Engineer: The target is a bacterial CXXX repeat peptide modification system protein: MHSEKVGMVTQEEKNRVMSLHERILGLEELLVSYGRQANIQEEKDELYERLVTDIGATKLKLQNWWDDMYCKYHWKSLEGCNWHIDFQTNEIFLDKNTP

The starting nanobody, numbered sequentially along its chain, is: QVQLQESGGGLVQAGGSLRLSCAASGSDGYFFGMGWYRQAPGKEREFVAGIILGVITNYADSVKGRFTISRDNAKNTVYLQMNSLKPEDTAVYYCAVENLLSPPAGGDYEDGYNYWGQGTQVTVSS

Predicted structure:
Amino acid sequence: MHSEKVGMVTQEEKNRVMSLHERILGLEELLVSYGRQANIQEEKDELYERLVTDIGATKLKLQNWWDDMYCKYHWKSLEGCNWHIDFQTNEIFLDKNTP
Amino acid sequence: QVQLQESGGGLVQAGGSLRLSCAASGSDGYFFGMGWYRQAPGKEREFVAGIILGVITNYADSVKGRFTISRDNAKNTVYLQMNSLKPEDTAVYYCAVENLLSPPAGGDYEDGYNYWGQGTQVTVSS
């Protein structure tokens, strides 16, 4: 495992991506609760479709956050590597994927 | 760094069952999606089953009704229960995950899975 710090974001920027992640988790909880109550497997209905759509939209916003931060900060990137964020320190790391 | 450990493969007679497991470790614990792909000799890797947020499941037509994907969020582990196995199911099965908080560095974010296991062999004898 090799992680290299490549940058930081502001507290407000971190709060934004954390909020998007928390929204995805909240939508997951709603889907679980809805499936427990409703007969979702027999047919789709308007509420189920709206929840799935909201999940997709929130995922896109989260992906756009990464794009926006990269465009702003230009931190190091390498093919075959992933970034991650430390929510306690607001630091961005480059993780090298071990084969 | 995410690491995926697959297990549960093996040799089984047609009509039998196997349960594959894939444990993910080394991350902050948030996987948007987890799934299974397979690759038979001389064929392209193909999608088998996926689960998004532990709730939304999707299956290839060839396995619907026979395979069940499930996820244990507490263990970051995805399972594939394979019933009524056929010789055509013989393949190497690969676990894959998507972590939205650990995207590919500088790459295109549009495709889902960004971490892959090394695979486990499933062989179904006639």

Analyst: All structures and binding effects here are predicted by computation, not measured in a laboratory.

Engineer: The first candidate is F32->P in CDR1, where the phenylalanine lies against target I24, I55 and K59. If that were the only change, would binding stay the same?

Analyst: No, it is predicted to decrease. Proline only grazes target E28, and neighbouring binder residues lose contacts too. It probably cannot cover the same nonpolar surface, and may also constrain the loop.

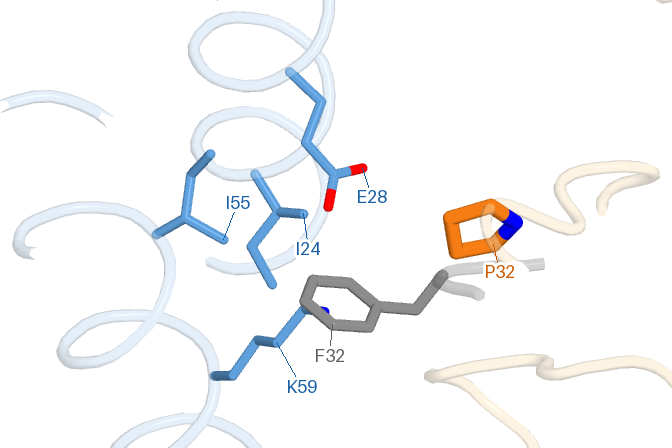
F32->P near target I24, E28, I55 and K59, with the old side chain gray, the new one orange and target residues blue. Only one of the repeated predictions is pictured each time, with dashes for its possible hydrogen bonds; some don't hold up in repeat predictions, and the text doesn't count them.

Engineer: In CDR3, L100 touches target K59 and L62, and its backbone hydrogen-bonds to W66. How would L100->F change the interaction?

Analyst: It would weaken it greatly in the model. Phenylalanine keeps those contacts, though binder F32 loses target I24. The ring may crowd its surroundings, but the contacts hardly explain so large a drop.

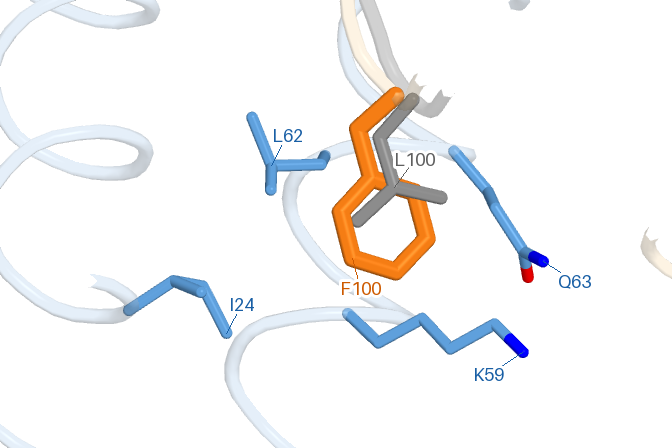
L100->F beside target I24, K59, L62 and Q63.

Engineer: V55 in CDR2 rests on target L31, and L101 in CDR3 on target H21 and F87. Rate V55->L/L101->I for affinity.

Analyst: Negative, by prediction. I101 keeps both partners, but L55 only brushes target L31, and binder I56 loses it. Shape may matter even among similar hydrophobic residues, though neither substitution can be singled out.

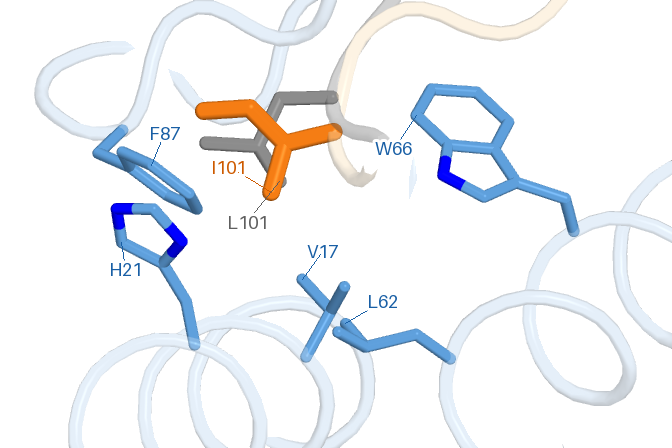
L101->I among target V17, H21, L62, W66 and F87.

Engineer: A105 in CDR3 sits against target S77, C81, N82 and W83, with a backbone hydrogen bond to C81. Would binding hold steady with A105->Y?

Analyst: No, it is expected to fall. Tyrosine keeps the bond and reaches target Y70, but no longer nestles against C81 and N82. A small residue probably lets the loop lie closer to this strand.

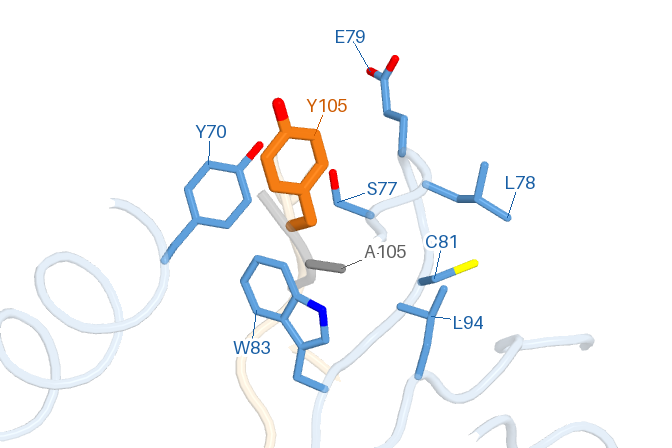
A105->Y with target Y70, S77, C81 and W83.

Engineer: Also in CDR3, S102 hydrogen-bonds to target N82 and the W83 backbone, while G106 skims target Y70, S77 and W83. What would S102->E/G106->W do?

Analyst: It would sharply weaken predicted binding, and no reliable bound arrangement emerges. Two larger side chains may overfill a close-fitting stretch, but their effects cannot be separated.

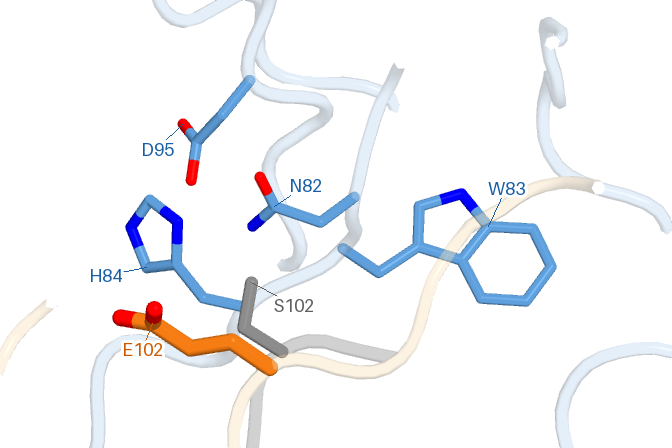
S102->E near target N82, W83, H84 and D95.

Engineer: How do you rate V55->E/L100->F, replacing the valine on target L31 and the leucine on target K59 and L62?

Analyst: Strongly negative for predicted affinity, with the binder's placement uncertain. L100->F is already very costly alone, so this says little about glutamate at 55.

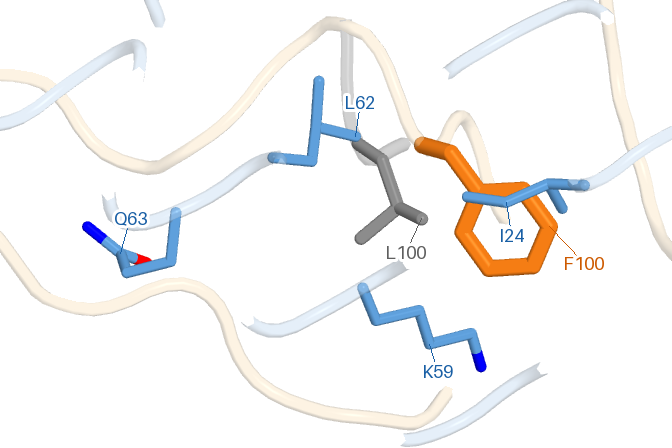
L100->F with target I24, K59, L62 and Q63.

Engineer: If V55->T, at that same contact with target L31, were the only difference from the running best, would binding remain the same?

Analyst: Yes, about the same, according to the prediction. Threonine touches target L31 and V32 only lightly. Its shape resembles valine's, and this contact probably contributes little. The starting design remains the running best.

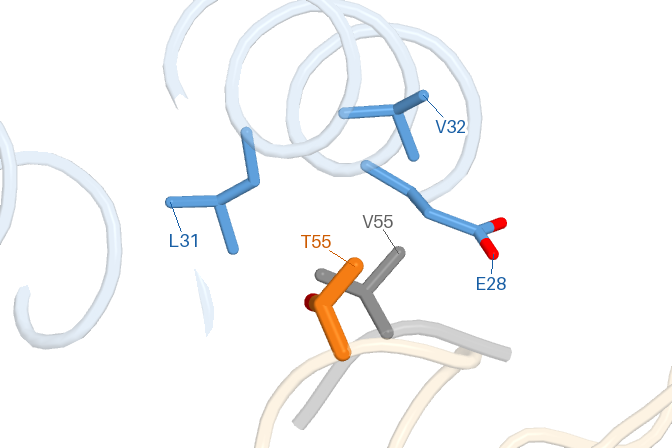
V55->T beside target E28, L31 and V32.

Engineer: Y115 in CDR3 lies against target N82 and N97 and hydrogen-bonds to N82. How would Y115->S affect the interaction?

Analyst: The model has it weakening greatly. Serine makes no lasting contact, and binder A105 stops resting on target C81. Serine keeps a hydroxyl but apparently lacks the reach and broad face of tyrosine.

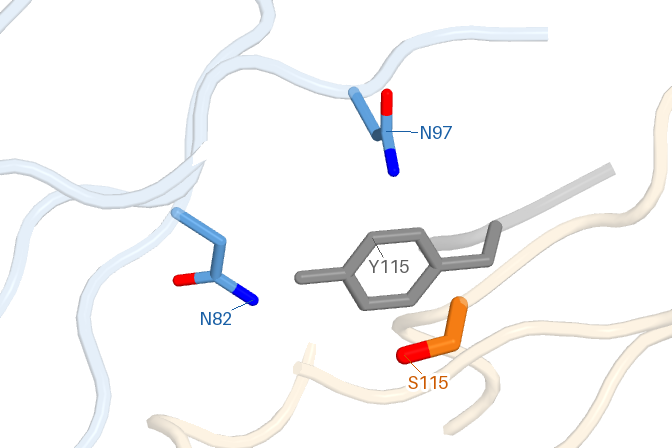
Y115->S with target N82 and N97.

Engineer: Rate S102->L, replacing the serine that bonds to target N82 and the W83 backbone.

Analyst: Very negative, as computed. Leucine keeps the backbone bond to N82 and touches target H84, but the bond to W83 disappears, as does binder A105's side contact with target C81. A small polar side chain seems to suit this strand, which offers hydrogen-bond partners at close range.

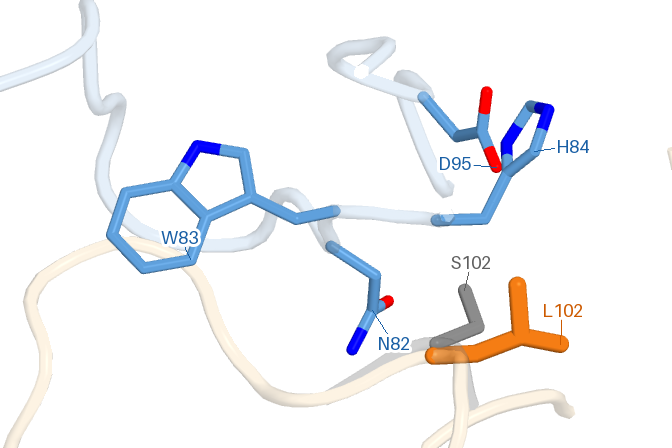
S102->L beside target N82, W83, H84 and D95.

Engineer: G54 in CDR2 has no consistent contact with the target. Would G54->R leave binding unchanged?

Analyst: No, it is predicted to increase. Arginine forms salt bridges with target E28 and E29, lies against E28 and bonds to it through the backbone. Its long, positive side chain probably exploits an acidic patch that glycine cannot engage. This candidate becomes the running best.

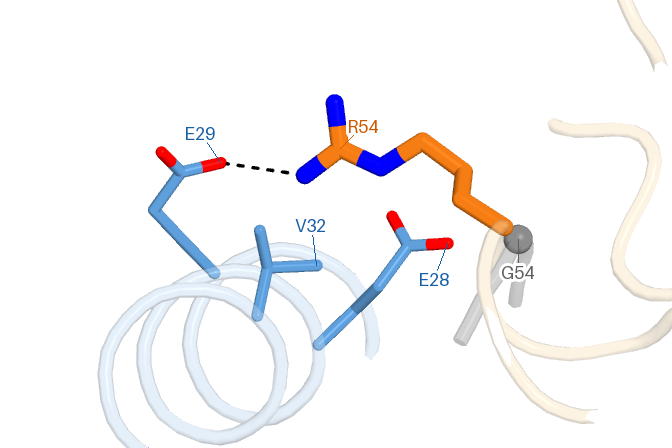
G54->R with target E28, E29 and V32.

Engineer: In that design, Y30 in CDR1 covers target H21, I24, L25 and E28 and hydrogen-bonds to E28. How would Y30->R change things?

Analyst: It would weaken the modelled interaction. Arginine retains only L25. Despite the nearby glutamate, this stretch of helix seems to favor a ring that spans several residues over a positive charge.

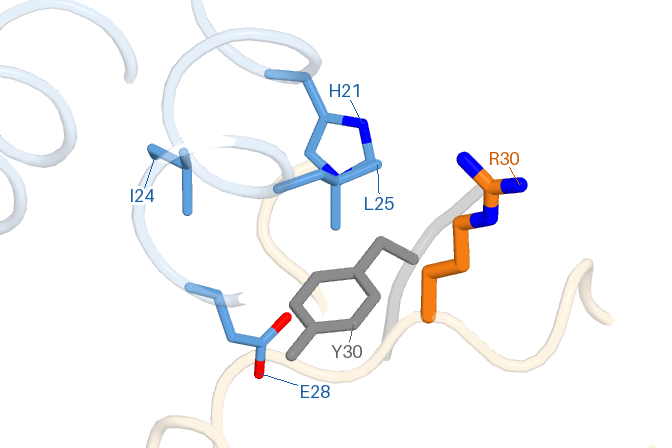
Y30->R against target H21, I24, L25 and E28.

Engineer: L100 now contacts target I24, K59 and L62. Is L100->A positive, negative or null?

Analyst: Strongly negative in the prediction. Alanine only just reaches target L62 and W66, probably leaving a gap. Since phenylalanine also fares badly, the site appears to need leucine's size and shape.

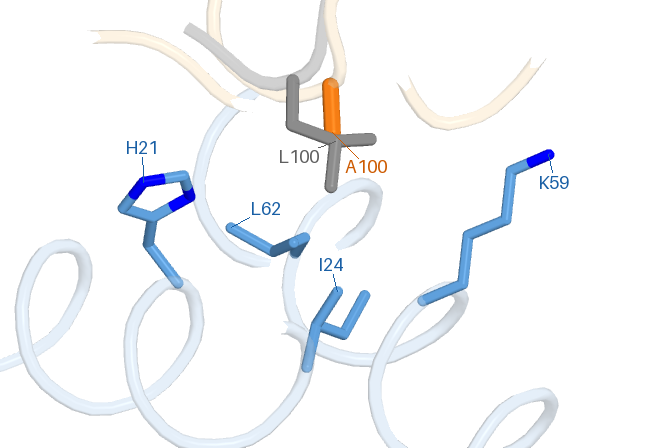
L100->A among target H21, I24, K59 and L62.

Engineer: E98 in CDR3 makes a salt bridge with target K59, and S102 bonds to the target's W83 backbone. Would binding be the same with E98->Y/S102->P?

Analyst: No, it is expected to drop steeply, and the model finds no convincing complex. Tyrosine lacks the charge, while proline lacks the hydroxyl and restricts the backbone. Either or both could be responsible.

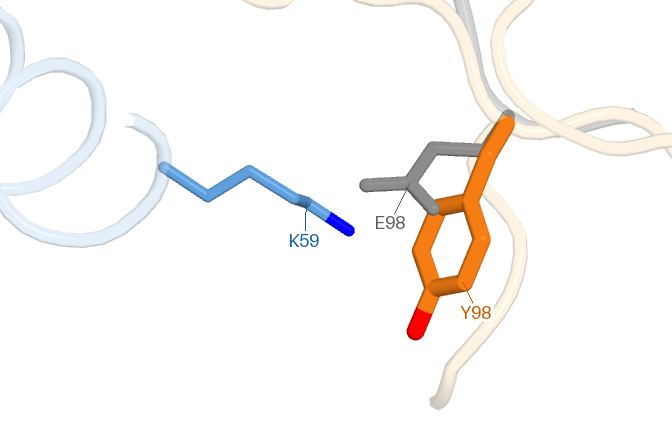
E98->Y near target K59, with the variant laid onto the earlier design's pose.

Engineer: L53 in CDR2 touches target E28, L31 and I55, and Y115 touches target N82 and N97. What would L53->G/Y115->R do to the interaction?

Analyst: Weaken it, by prediction. Glycine merely grazes E28, arginine keeps only N82, and binder Q1 loses its contacts. Reduced coverage at both sites is a plausible cause, in unknown shares.

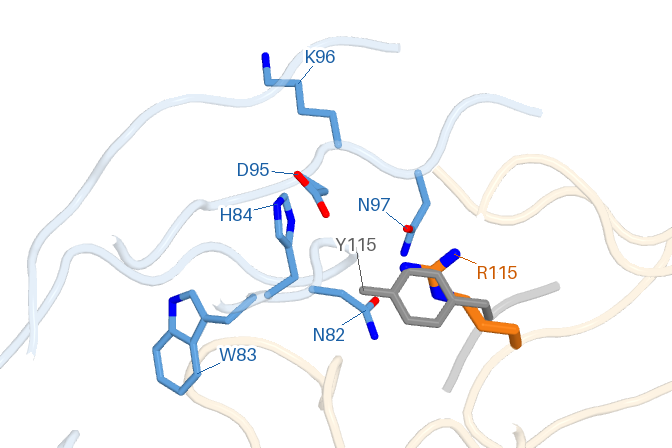
Y115->R near target N82, H84, D95 and N97.

Engineer: Rate G26->S/L53->M. G26 in CDR1 makes no regular contact, and L53 meets target E28, L31 and I55.

Analyst: Null, most likely, for predicted affinity. Serine stays clear of the target, while methionine keeps all three partners and adds target I24. A flexible hydrophobic chain seems acceptable here, but the extra contact brings no evident gain.

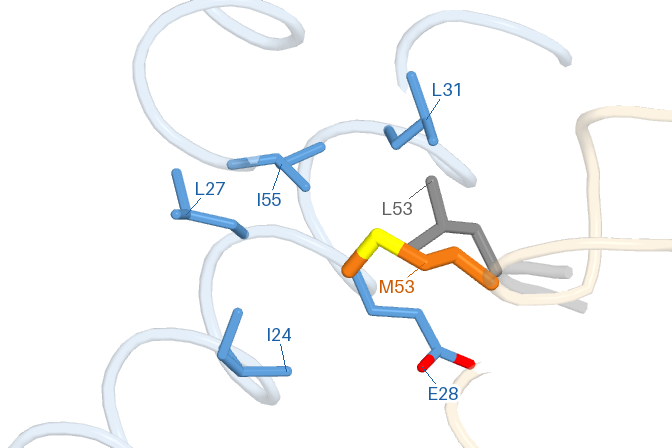
L53->M among target I24, E28, L31 and I55.

Engineer: Y30 spans target H21, I24, L25 and E28, and Y115 lies on target N82 and N97. Would binding remain the same with Y30->E/Y115->L?

Analyst: No, the computed binding falls greatly, with no trustworthy placement. Both rings are gone, and glutamate might be repelled by target E28, though this pair isolates neither effect.

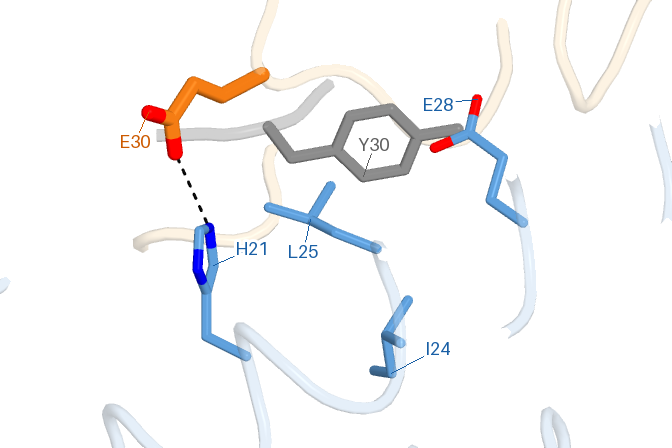
Y30->E near target H21, I24, L25 and E28.

Engineer: How would F32->M change the interaction, given the phenylalanine's contacts with target I24, I55 and K59?

Analyst: It is predicted to weaken it. Methionine holds only K59. Like proline, it loses both isoleucines, suggesting that a broad ring is what bridges these two helices.

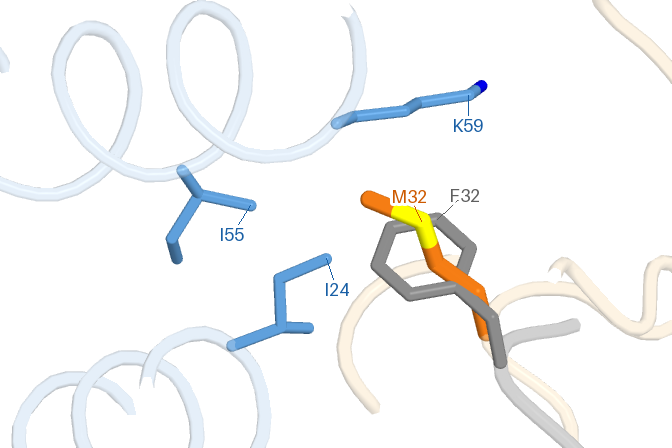
F32->M beside target I24, I55 and K59.

Engineer: Binder D28 in CDR1 has no persistent contact, while L53 rests on target E28, L31 and I55. How does D28->N/L53->D rate?

Analyst: Heavily negative in the model. Asparagine just brushes target I85. Aspartate loses L31 and I55 and puts a negative charge beside target E28. Repulsion and lost hydrophobic contact are the likely causes, although D28->N may contribute.

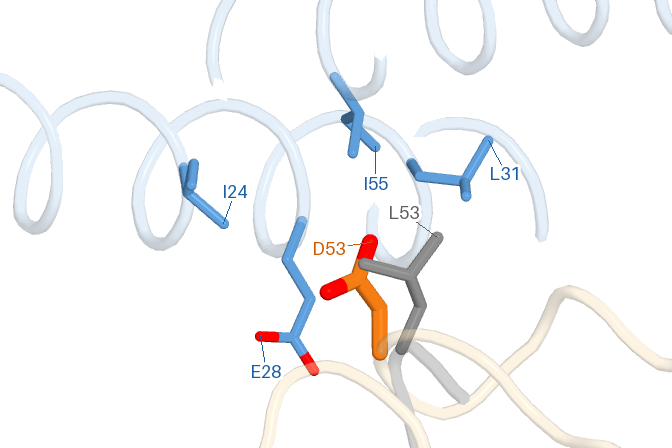
L53->D with target I24, E28, L31 and I55.

Engineer: With L53 on target E28, L31 and I55, and P103 in CDR3 on target W66 and W83, would L53->V/P103->T leave binding the same?

Analyst: No, it is predicted to increase, and both substitutions are kept. Valine preserves all three contacts. Threonine stays on both tryptophans and makes a backbone hydrogen bond with W83. Binder S102 trades its W83 bond for one to target H84, and binder L101's backbone also bonds to H84. Removing proline may let CDR3 settle better along the strand, but neither substitution is tested alone.

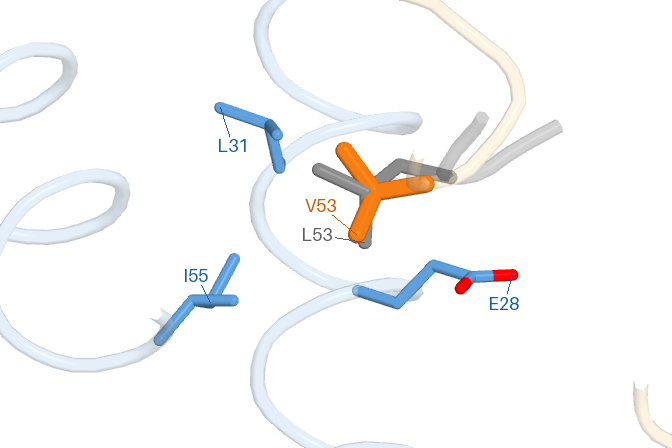
L53->V beside target E28, L31 and I55.

Engineer: Which design is best overall?

Analyst: The one carrying L53->V/G54->R/P103->T, which has a confidently modelled interface and is predicted to bind far better than the start: QVQLQESGGGLVQAGGSLRLSCAASGSDGYFFGMGWYRQAPGKEREFVAGIIVRVITNYADSVKGRFTISRDNAKNTVYLQMNSLKPEDTAVYYCAVENLLSTPAGGDYEDGYNYWGQGTQVTVSS

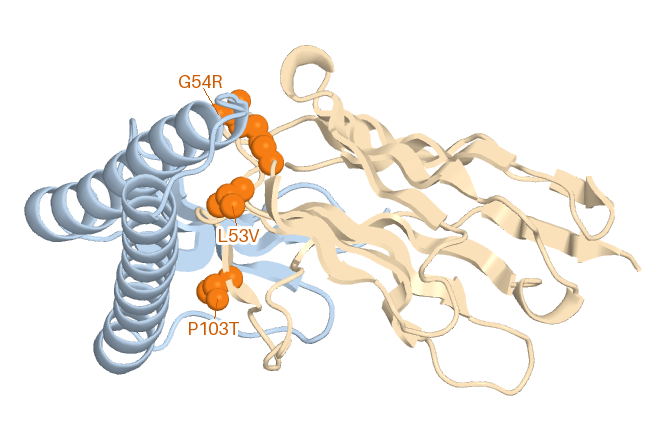
The whole final complex, with the target pale blue, the binder pale orange and side chains that differ from the start as orange spheres.

Engineer: What does this target want from a binder?

Analyst: On its helices, the predictions favor fitted hydrophobic contacts with well-placed charges. Binder Y30 and F32 supply rings over target H21, I24, L25 and I55, and L100 fits against target I24 and L62. Position 53 suits a nonpolar side chain on target L31 and I55, while 55 tolerates threonine. R54 pairs with target E28 and E29, the only gain traced to a single substitution. E98 pairs with target K59, though its value is never isolated.

Along the target strand from C81 to I85, they favor a close-lying CDR3 with backbone hydrogen bonds: L101 reaching target H21 and F87, a small polar residue at 102, threonine at 103 as tested alongside V53, a small residue at 105, and tyrosine at 115 over target N82 and N97.

They argue against bulk at binder positions 102 and 105, making 100 larger or smaller, removing the rings at 30, 32 or 115, and probably placing an acidic side chain beside target E28.